Engineer: The target is enamine/imine deaminase from Mycobacteriaceae.

Target sequence: MSRTQEESTVNIHYGPLWKYEGKTGYAEYVETSAVAGTLYISGQAGYSSSGELPKNDMRAQIRNTFANITELLKTANYPTNHVIKIHIYVTDMERALEAYDEVTEGLQQWGAAPTSVMTEVSRLASADMLCEIEAVAVR

Starting minibinder sequence: SLDFLGRKQRTGRENAILMNLADPAGKDDKKLAELEQMAENAEGDARKVLETLVKIARKKMKAYRAANQ

Predicted structure:
Amino acid sequence: MSRTQEESTVNIHYGPLWKYEGKTGYAEYVETSAVAGTLYISGQAGYSSSGELPKNDMRAQIRNTFANITELLKTANYPTNHVIKIHIYVTDMERALEAYDEVTEGLQQWGAAPTSVMTEVSRLASADMLCEIEAVAVR
Amino acid sequence: SLDFLGRKQRTGRENAILMNLADPAGKDDKKLAELEQMAENAEGDARKVLETLVKIARKKMKAYRAANQ
Repeated sequence: MSRTQEESTVNIHYGPLWKYEGKTGYAEYVETSAVAGTLYISGQAGYSSSGELPKNDMRAQIRNTFANITELLKTANYPTNHVIKIHIYVTDMERALEAYDEVTEGLQQWGAAPTSVMTEVSRLASADMLCEIEAVAVR
Repeated sequence: SLDFLGRKQRTGRENAILMNLADPAGKDDKKLAELEQMAENAEGDARKVLETLVKIARKKMKAYRAANQ
């Protein structure tokens, strides 16, 4: 049986939003109901499309991480604006803050307002990894 | 409240608060001076965060001045 776009009934209710420059913000909470499916996305790193990890480049790694999550959402057939939760792991909070516009740009391109936290960790799976993002989406 | 400065974990709300502090300082000399004073008065990890915001604001001010000349 083929599905039409009119068959999705998921409800996504956003709590108070924190906007940044009038763009997509962060929700204090997200409530979902009538969920037909939930996609749990394993932490993604900033590998480029050619499989390279941009050395010592927090901006590029964040940008690539969002692109990699976007490809997984596309492959799984989940709308990018249905990402309801992210967790951002970084190895250097100040470097991440300097590059934070890459996070806001990624969220803006998704059209999403997830719940979010950013955590500084001592290291990730390899010494060259500066950023890792895990995400949850619904439909 | 800015009591989350220096913590190793920040919510998206808290990061947005920090960026909303830096952005106006990138367009307003008085706000930039206030942010610079906040950084000068801070210590430890809080100072690191505020110095990073000053750096961001100065870069934005340079771009703002160039666009409005």

Analyst: All structures and binding effects here are computed predictions that experiments would have to confirm.

Engineer: What does D23->E/P24->A do in the binder's first helix?

Analyst: Predicted binding is much stronger, and both edits carry forward. Binder E23 stays against the like-charged target E21, as D23 did, but leaves target Y20. Position 24 has no lasting contact either way, and binder L18, T52 and L53 lose their packing on target L97. These contacts don't explain the gain. Removing proline may steady the helix, but neither edit is tested alone.

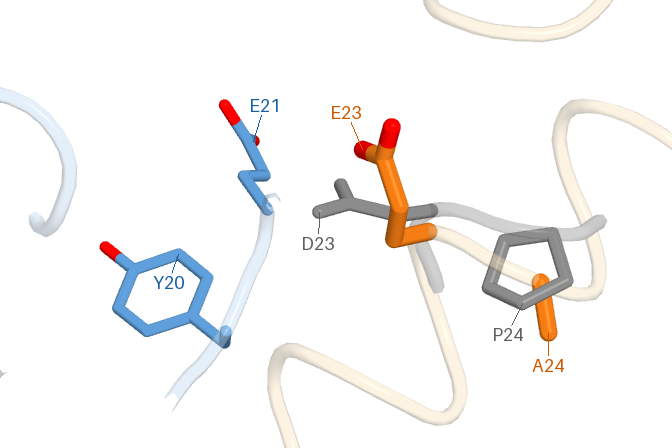
D23->E/P24->A near target Y20 and E21, with old side chains gray, new ones orange and target residues blue. Here and below, any dashes link polar atoms that lie close in one sampled model; some don't hold up in repeat predictions, and the text doesn't count them.

Engineer: How about Q9->V/R13->I, in the binder's strand and first helix?

Analyst: Predicted affinity falls sharply against the best design so far. Binder Q9 lies against target V117 and hydrogen-bonds to T119, whereas valine only rests on T119. Binder I13 keeps the contact with target W18 but cannot form arginine's salt bridge to E28. Losing these polar partnerships probably accounts for the drop.

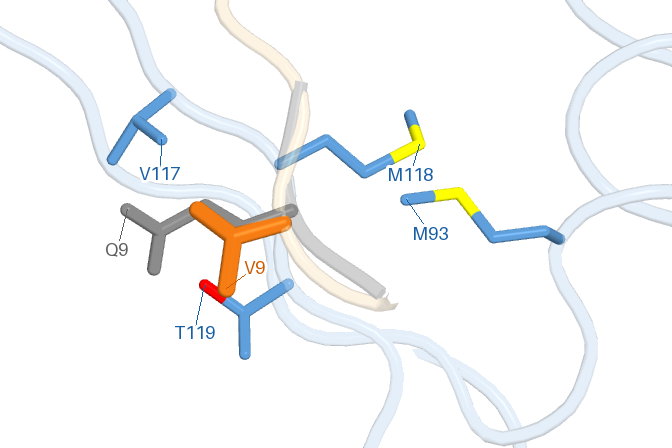
Q9->V beside target M93, V117, M118 and T119.

Engineer: And R13->Y/V49->S, which also involves the third helix?

Analyst: That pair is predicted to be very damaging. Binder Y13 still meets target W18, but the salt bridge to target E28 disappears. Binder V49 only grazes target E94 and L97, and serine adds a hydrogen bond to E94. That bond apparently cannot make up for the lost charge pair or the lost hydrophobic side chain.

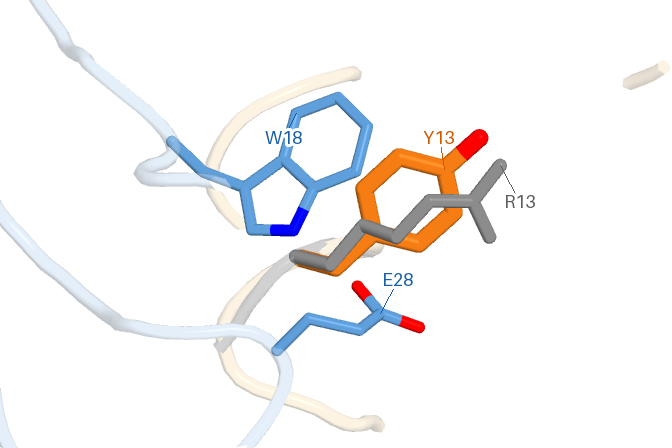
R13->Y with target W18 and E28.

Engineer: What happens with N15->L/E23->D, both in the first helix?

Analyst: This mutant has much weaker predicted binding. Binder L15 keeps asparagine's contact with target Y100 and also reaches M118. The shorter D23 stops packing against target E21 while remaining near its negative charge. Repulsion without packing could be the cost, though the leucine may contribute too.

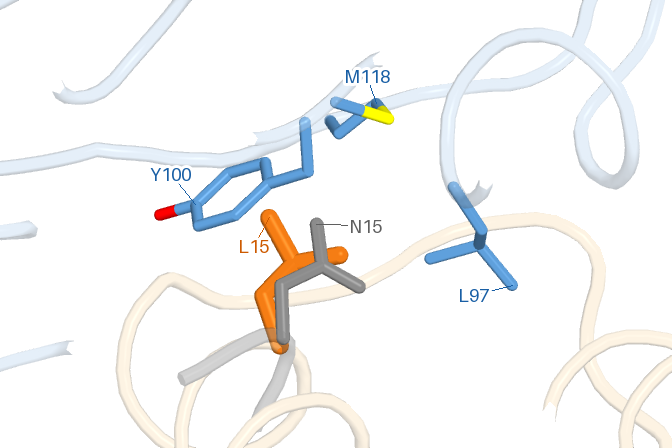
N15->L among target L97, Y100 and M118.

Engineer: Take M19->Y/T52->E, in the first and third helices.

Analyst: Predicted affinity falls. Binder Y19 retains methionine's contacts with target Y20 and Y100, reaches T104 and hydrogen-bonds to D101. Binder E52 touches target E94 and L97, where threonine touched E94 and E98. Elsewhere, binder K27 gains a salt bridge to target E21, but binder K55 loses its bridge to target E98. A glutamate beside this acidic target helix may outweigh the added contacts.

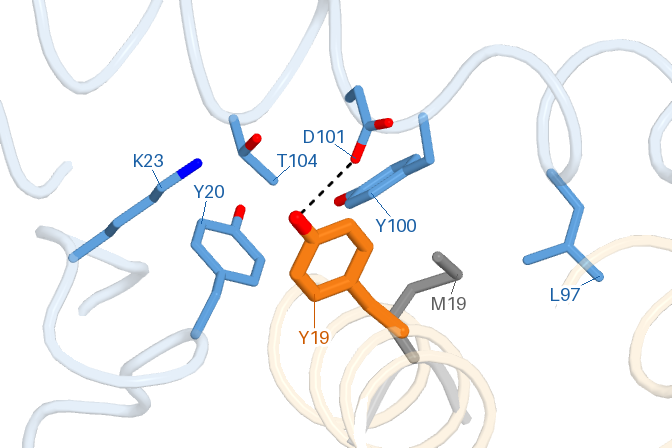
M19->Y with target Y20, Y100, D101 and T104.

Engineer: What about R13->A/T52->K in the same two helices?

Analyst: Predicted binding is far weaker. The binder has no reliable placement on the target, so its new contacts can't be read. Alanine removes the side chain that engaged target W18 and E28, and lysine replaces a compact threonine against target E94 and E98. Either could be responsible.

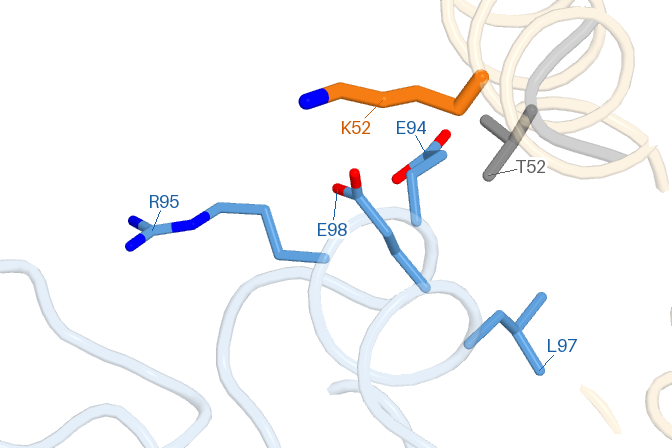
T52->K near target E94, R95, L97 and E98.

Engineer: How does N15->L/A22->V fare in the first helix?

Analyst: There is a large fall in predicted affinity. Binder L15 again adds target M118 to its Y100 contact, and V22 brushes target Y20, where alanine had no regular partner. Binder R13 and E23 gain hydrogen bonds, but binder Q9 loses its bond to target T119, and binder N20 leaves target Y20. The binder may sit differently, though the contacts don't single out a cause.

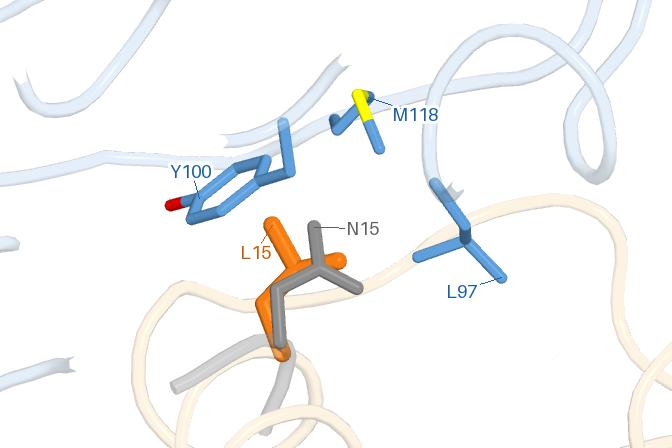
N15->L beside target L97, Y100 and M118.

Engineer: Suppose that valine comes with a strand edit, as R10->F/A22->V.

Analyst: Predicted affinity rises, making this the best design so far, with both edits kept. Like arginine, binder F10 rests on target M93 and forms a backbone hydrogen bond with M118. An aromatic ring plausibly suits that methionine surface better than a charged group. Binder V22 has no persistent contact, while binder N15 gains a hydrogen bond to target Y100 and binder A16 meets target W18. The credit belongs to the pair.

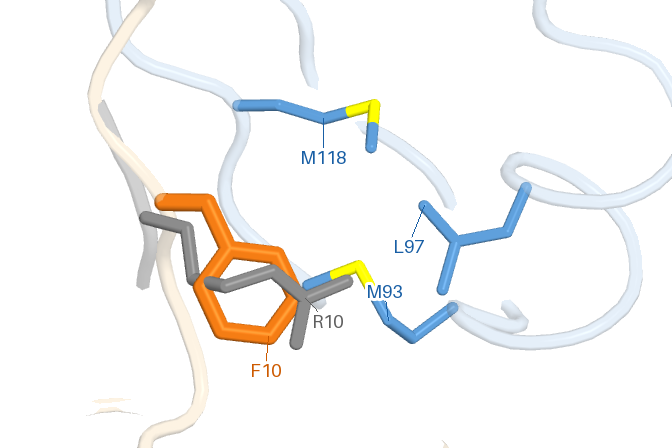
R10->F with target M93, L97 and M118.

Engineer: From there, what does N15->Y/E23->Y do in the first helix?

Analyst: It is predicted to be highly damaging. Binder Y15 spreads from target Y100 onto Y26 and L97, binder Y23 extends from target E21 onto Y20 and Y100, and both hydrogen-bond to Y100. However, binder R13 loses its salt bridge to target E28. Accommodating the bulky rings may shift the helix away from that pairing.

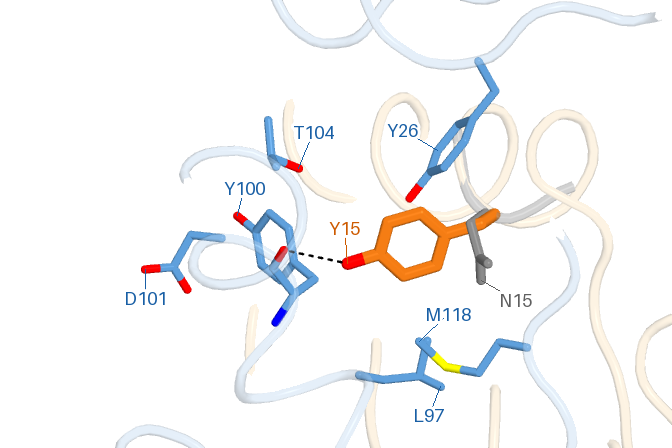
N15->Y among target Y26, L97, Y100 and M118.

Engineer: And R13->M/K55->A, in the first and third helices?

Analyst: Predicted binding is weaker. Binder M13 preserves the packing on target W18 but has no charge for E28. Binder A55 gives up both lysine's packing and its salt bridge with target E98. Each edit leaves a target carboxylate without its binder partner, a likely reason for the loss.

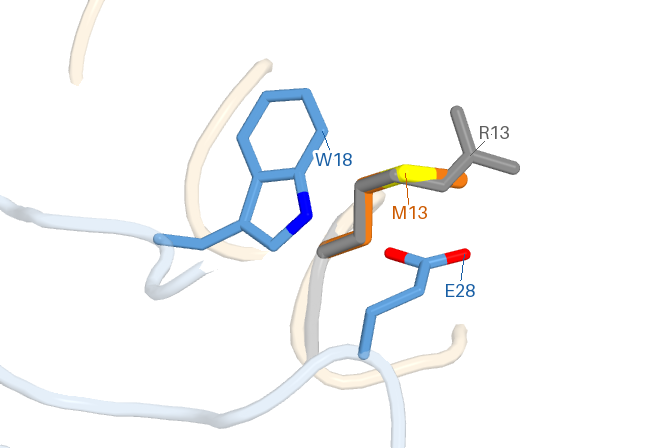
R13->M beside target W18 and E28.

Engineer: What comes of T11->Q/T52->R, in the strand and third helix?

Analyst: Predicted affinity drops steeply, and no trustworthy bound arrangement emerges. Beforehand, binder T11 only skims target S116 and V117, while binder T52 sits against target E94 and E98. This resembles the earlier mutant with a long, positive residue at 52, but the glutamine can't be ruled out.

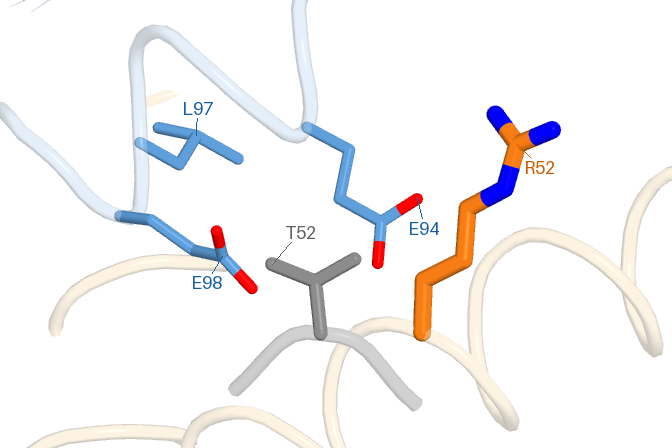
T52->R near target E94, L97 and E98.

Engineer: How about F10->V/K60->N, also in the strand and third helix?

Analyst: Those edits are predicted to be damaging. Binder V10 keeps the backbone bond to target M118 and still touches M93, though it offers less hydrophobic surface than phenylalanine. Binder N60 loses lysine's salt bridge to target E21. The smaller side chain, the missing charge or both may matter.

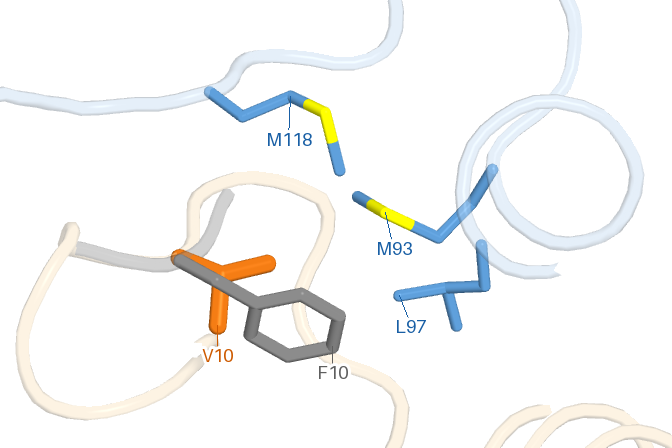
F10->V with target M93, L97 and M118.

Engineer: What does T52->K do on its own?

Analyst: It makes predicted binding much weaker, leaving the binder's placement uncertain. Lysine might seem a natural match for target E94 and E98, which binder T52 contacts, yet this edit alone is enough for the loss. Mutants with glutamate or arginine here also fare worse, so I infer that the site has little room for a long side chain of either charge.

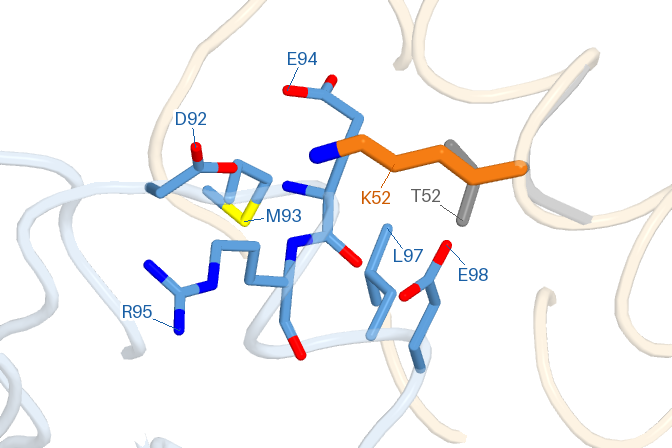
T52->K laid onto the earlier design's pose, with target M93, E94, L97 and E98.

Engineer: Consider N15->L/D29->E, in the first and second helices.

Analyst: Predicted affinity is essentially unchanged, and neither edit is kept. Binder L15 trades asparagine's hydrogen bond to target Y100 for contact with M118, while still lying against Y100. Binder position 29 has no stable target contact with either residue. Leucine appears tolerated here, so its earlier results may depend on the accompanying edits or the surrounding sequence.

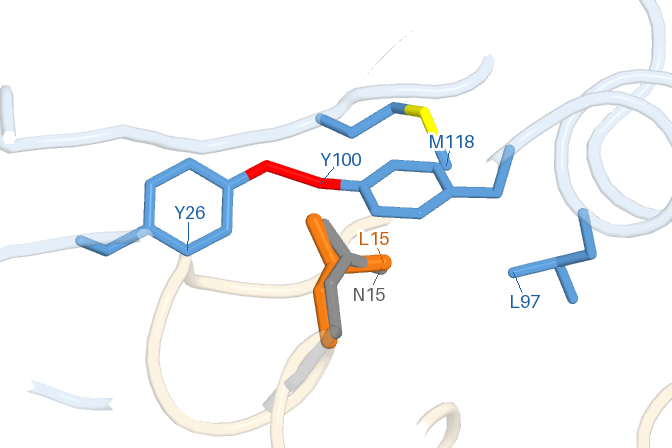
N15->L among target Y26, L97, Y100 and M118.

Engineer: And N15->I alone?

Analyst: That edit is predicted to be advantageous and joins the best design so far. Binder I15 gives up the hydrogen bond to target Y100 and nestles against both Y26 and Y100. Binder E23 also gains a hydrogen bond to the backbone of target E21. Shape probably matters alongside hydrophobicity: isoleucine branches closer to the backbone than leucine and reaches target Y26 without tyrosine's bulk.

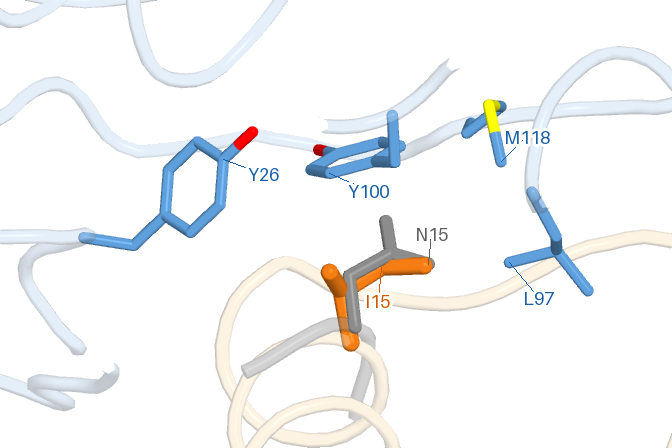
N15->I among target Y26, L97, Y100 and M118.

Engineer: What follows from A16->Q/K55->H, in the first and third helices?

Analyst: Much weaker binding is predicted. Binder A16 fits against target W18 and Y20, whereas glutamine meets K19 and Y20. Binder N20 and E23 lose their hydrogen bonds to that target loop's backbone, suggesting that the larger residue pushes it away. Meanwhile, binder H55 hardly reaches target E98, and lysine's salt bridge is gone.

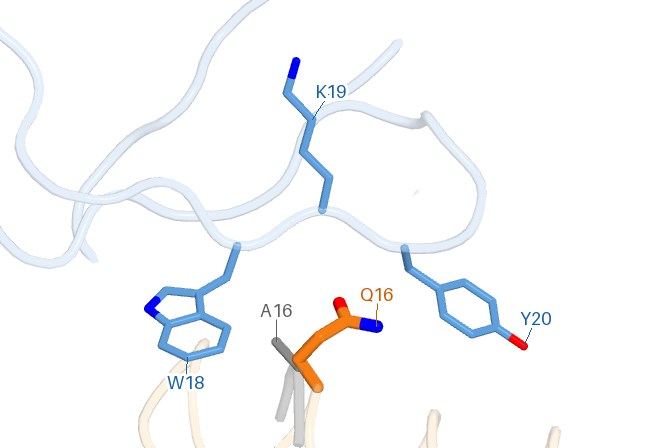
A16->Q beside target W18, K19 and Y20.

Engineer: What about G12->S/K55->E, in those same helices?

Analyst: Predicted affinity falls. Binder G12 bonds backbone to backbone with target S116; serine also bonds to that backbone and adds contact with target Y26. The first helix gains other contacts, but the strand region seems to loosen: binder F10 loses its backbone bond to target M118, and binder K8 its salt bridge to target E120. Binder E55 also loses hold of target E98, plausibly through repulsion.

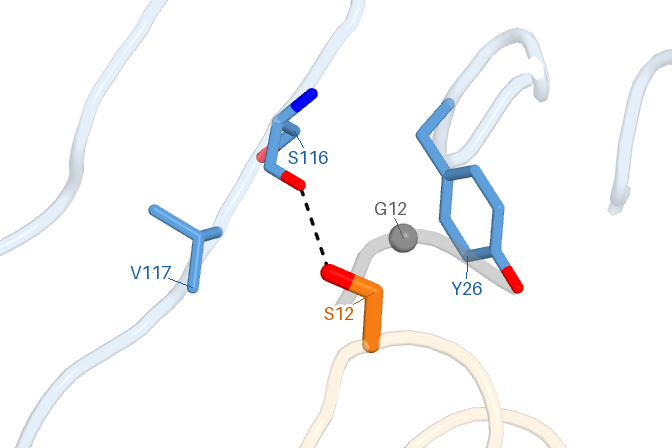
G12->S with target Y26, S116 and V117.

Engineer: How does I56->H fare in the third helix?

Analyst: It is predicted to be severely damaging. Both isoleucine and histidine lie against target E98, so the contacts don't explain it. A polar ring may fit poorly where a branched hydrophobic side chain supports the interface or the binder's own fold.

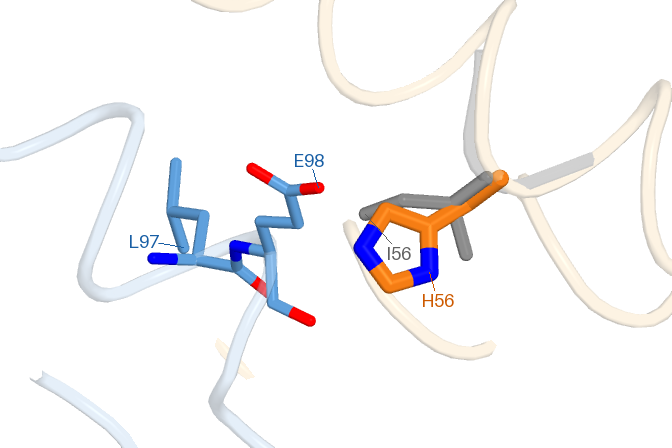
I56->H near target L97 and E98.

Engineer: Which design comes out best overall?

Analyst: The one carrying R10->F/N15->I/A22->V/D23->E/P24->A. Its predicted binding is much stronger than the starting design's, and its interface is modelled with confidence.

Final sequence: SLDFLGRKQFTGREIAILMNLVEAAGKDDKKLAELEQMAENAEGDARKVLETLVKIARKKMKAYRAANQ

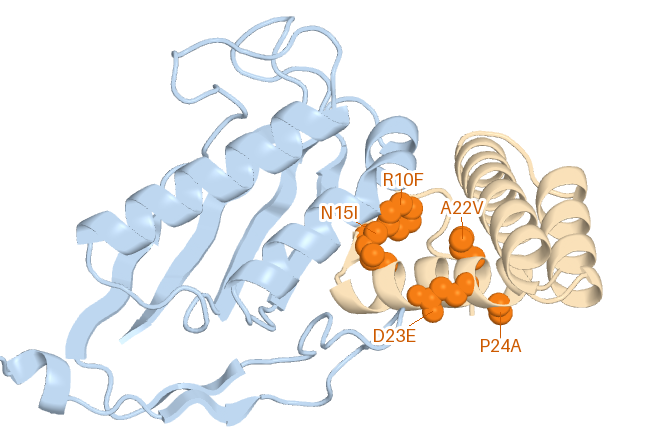
The whole final complex, with the target pale blue, the binder pale orange and side chains that differ from the start as orange spheres.

Engineer: So what does this target want from a binder?

Analyst: The predictions favor backbone pairing of binder K8, F10 and G12 with target E120, M118 and S116. Along that stretch, they prefer glutamine at 9 to bond with target T119 and a large hydrophobic residue at 10 over target M93.

In the binder's first helix, they favor arginine at 13 for target W18 and E28, isoleucine at 15 against target Y26 and Y100, and a small residue at 16 by target W18 and Y20. Binder M19, N20 and E23 extend the contact along that target loop. In the third helix, they favor compact T52, positive K55 and hydrophobic I56 against the target's E94 and E98 patch, with binder K60 pairing with target E21.

The clearest things to avoid are lysine at 52 and histidine at 56. Paired edits also argue, less directly, against other long charged residues at 52, enlarging 12 or 16, tyrosines at 15 and 23, and removing the positive charges at 13, 55 or 60.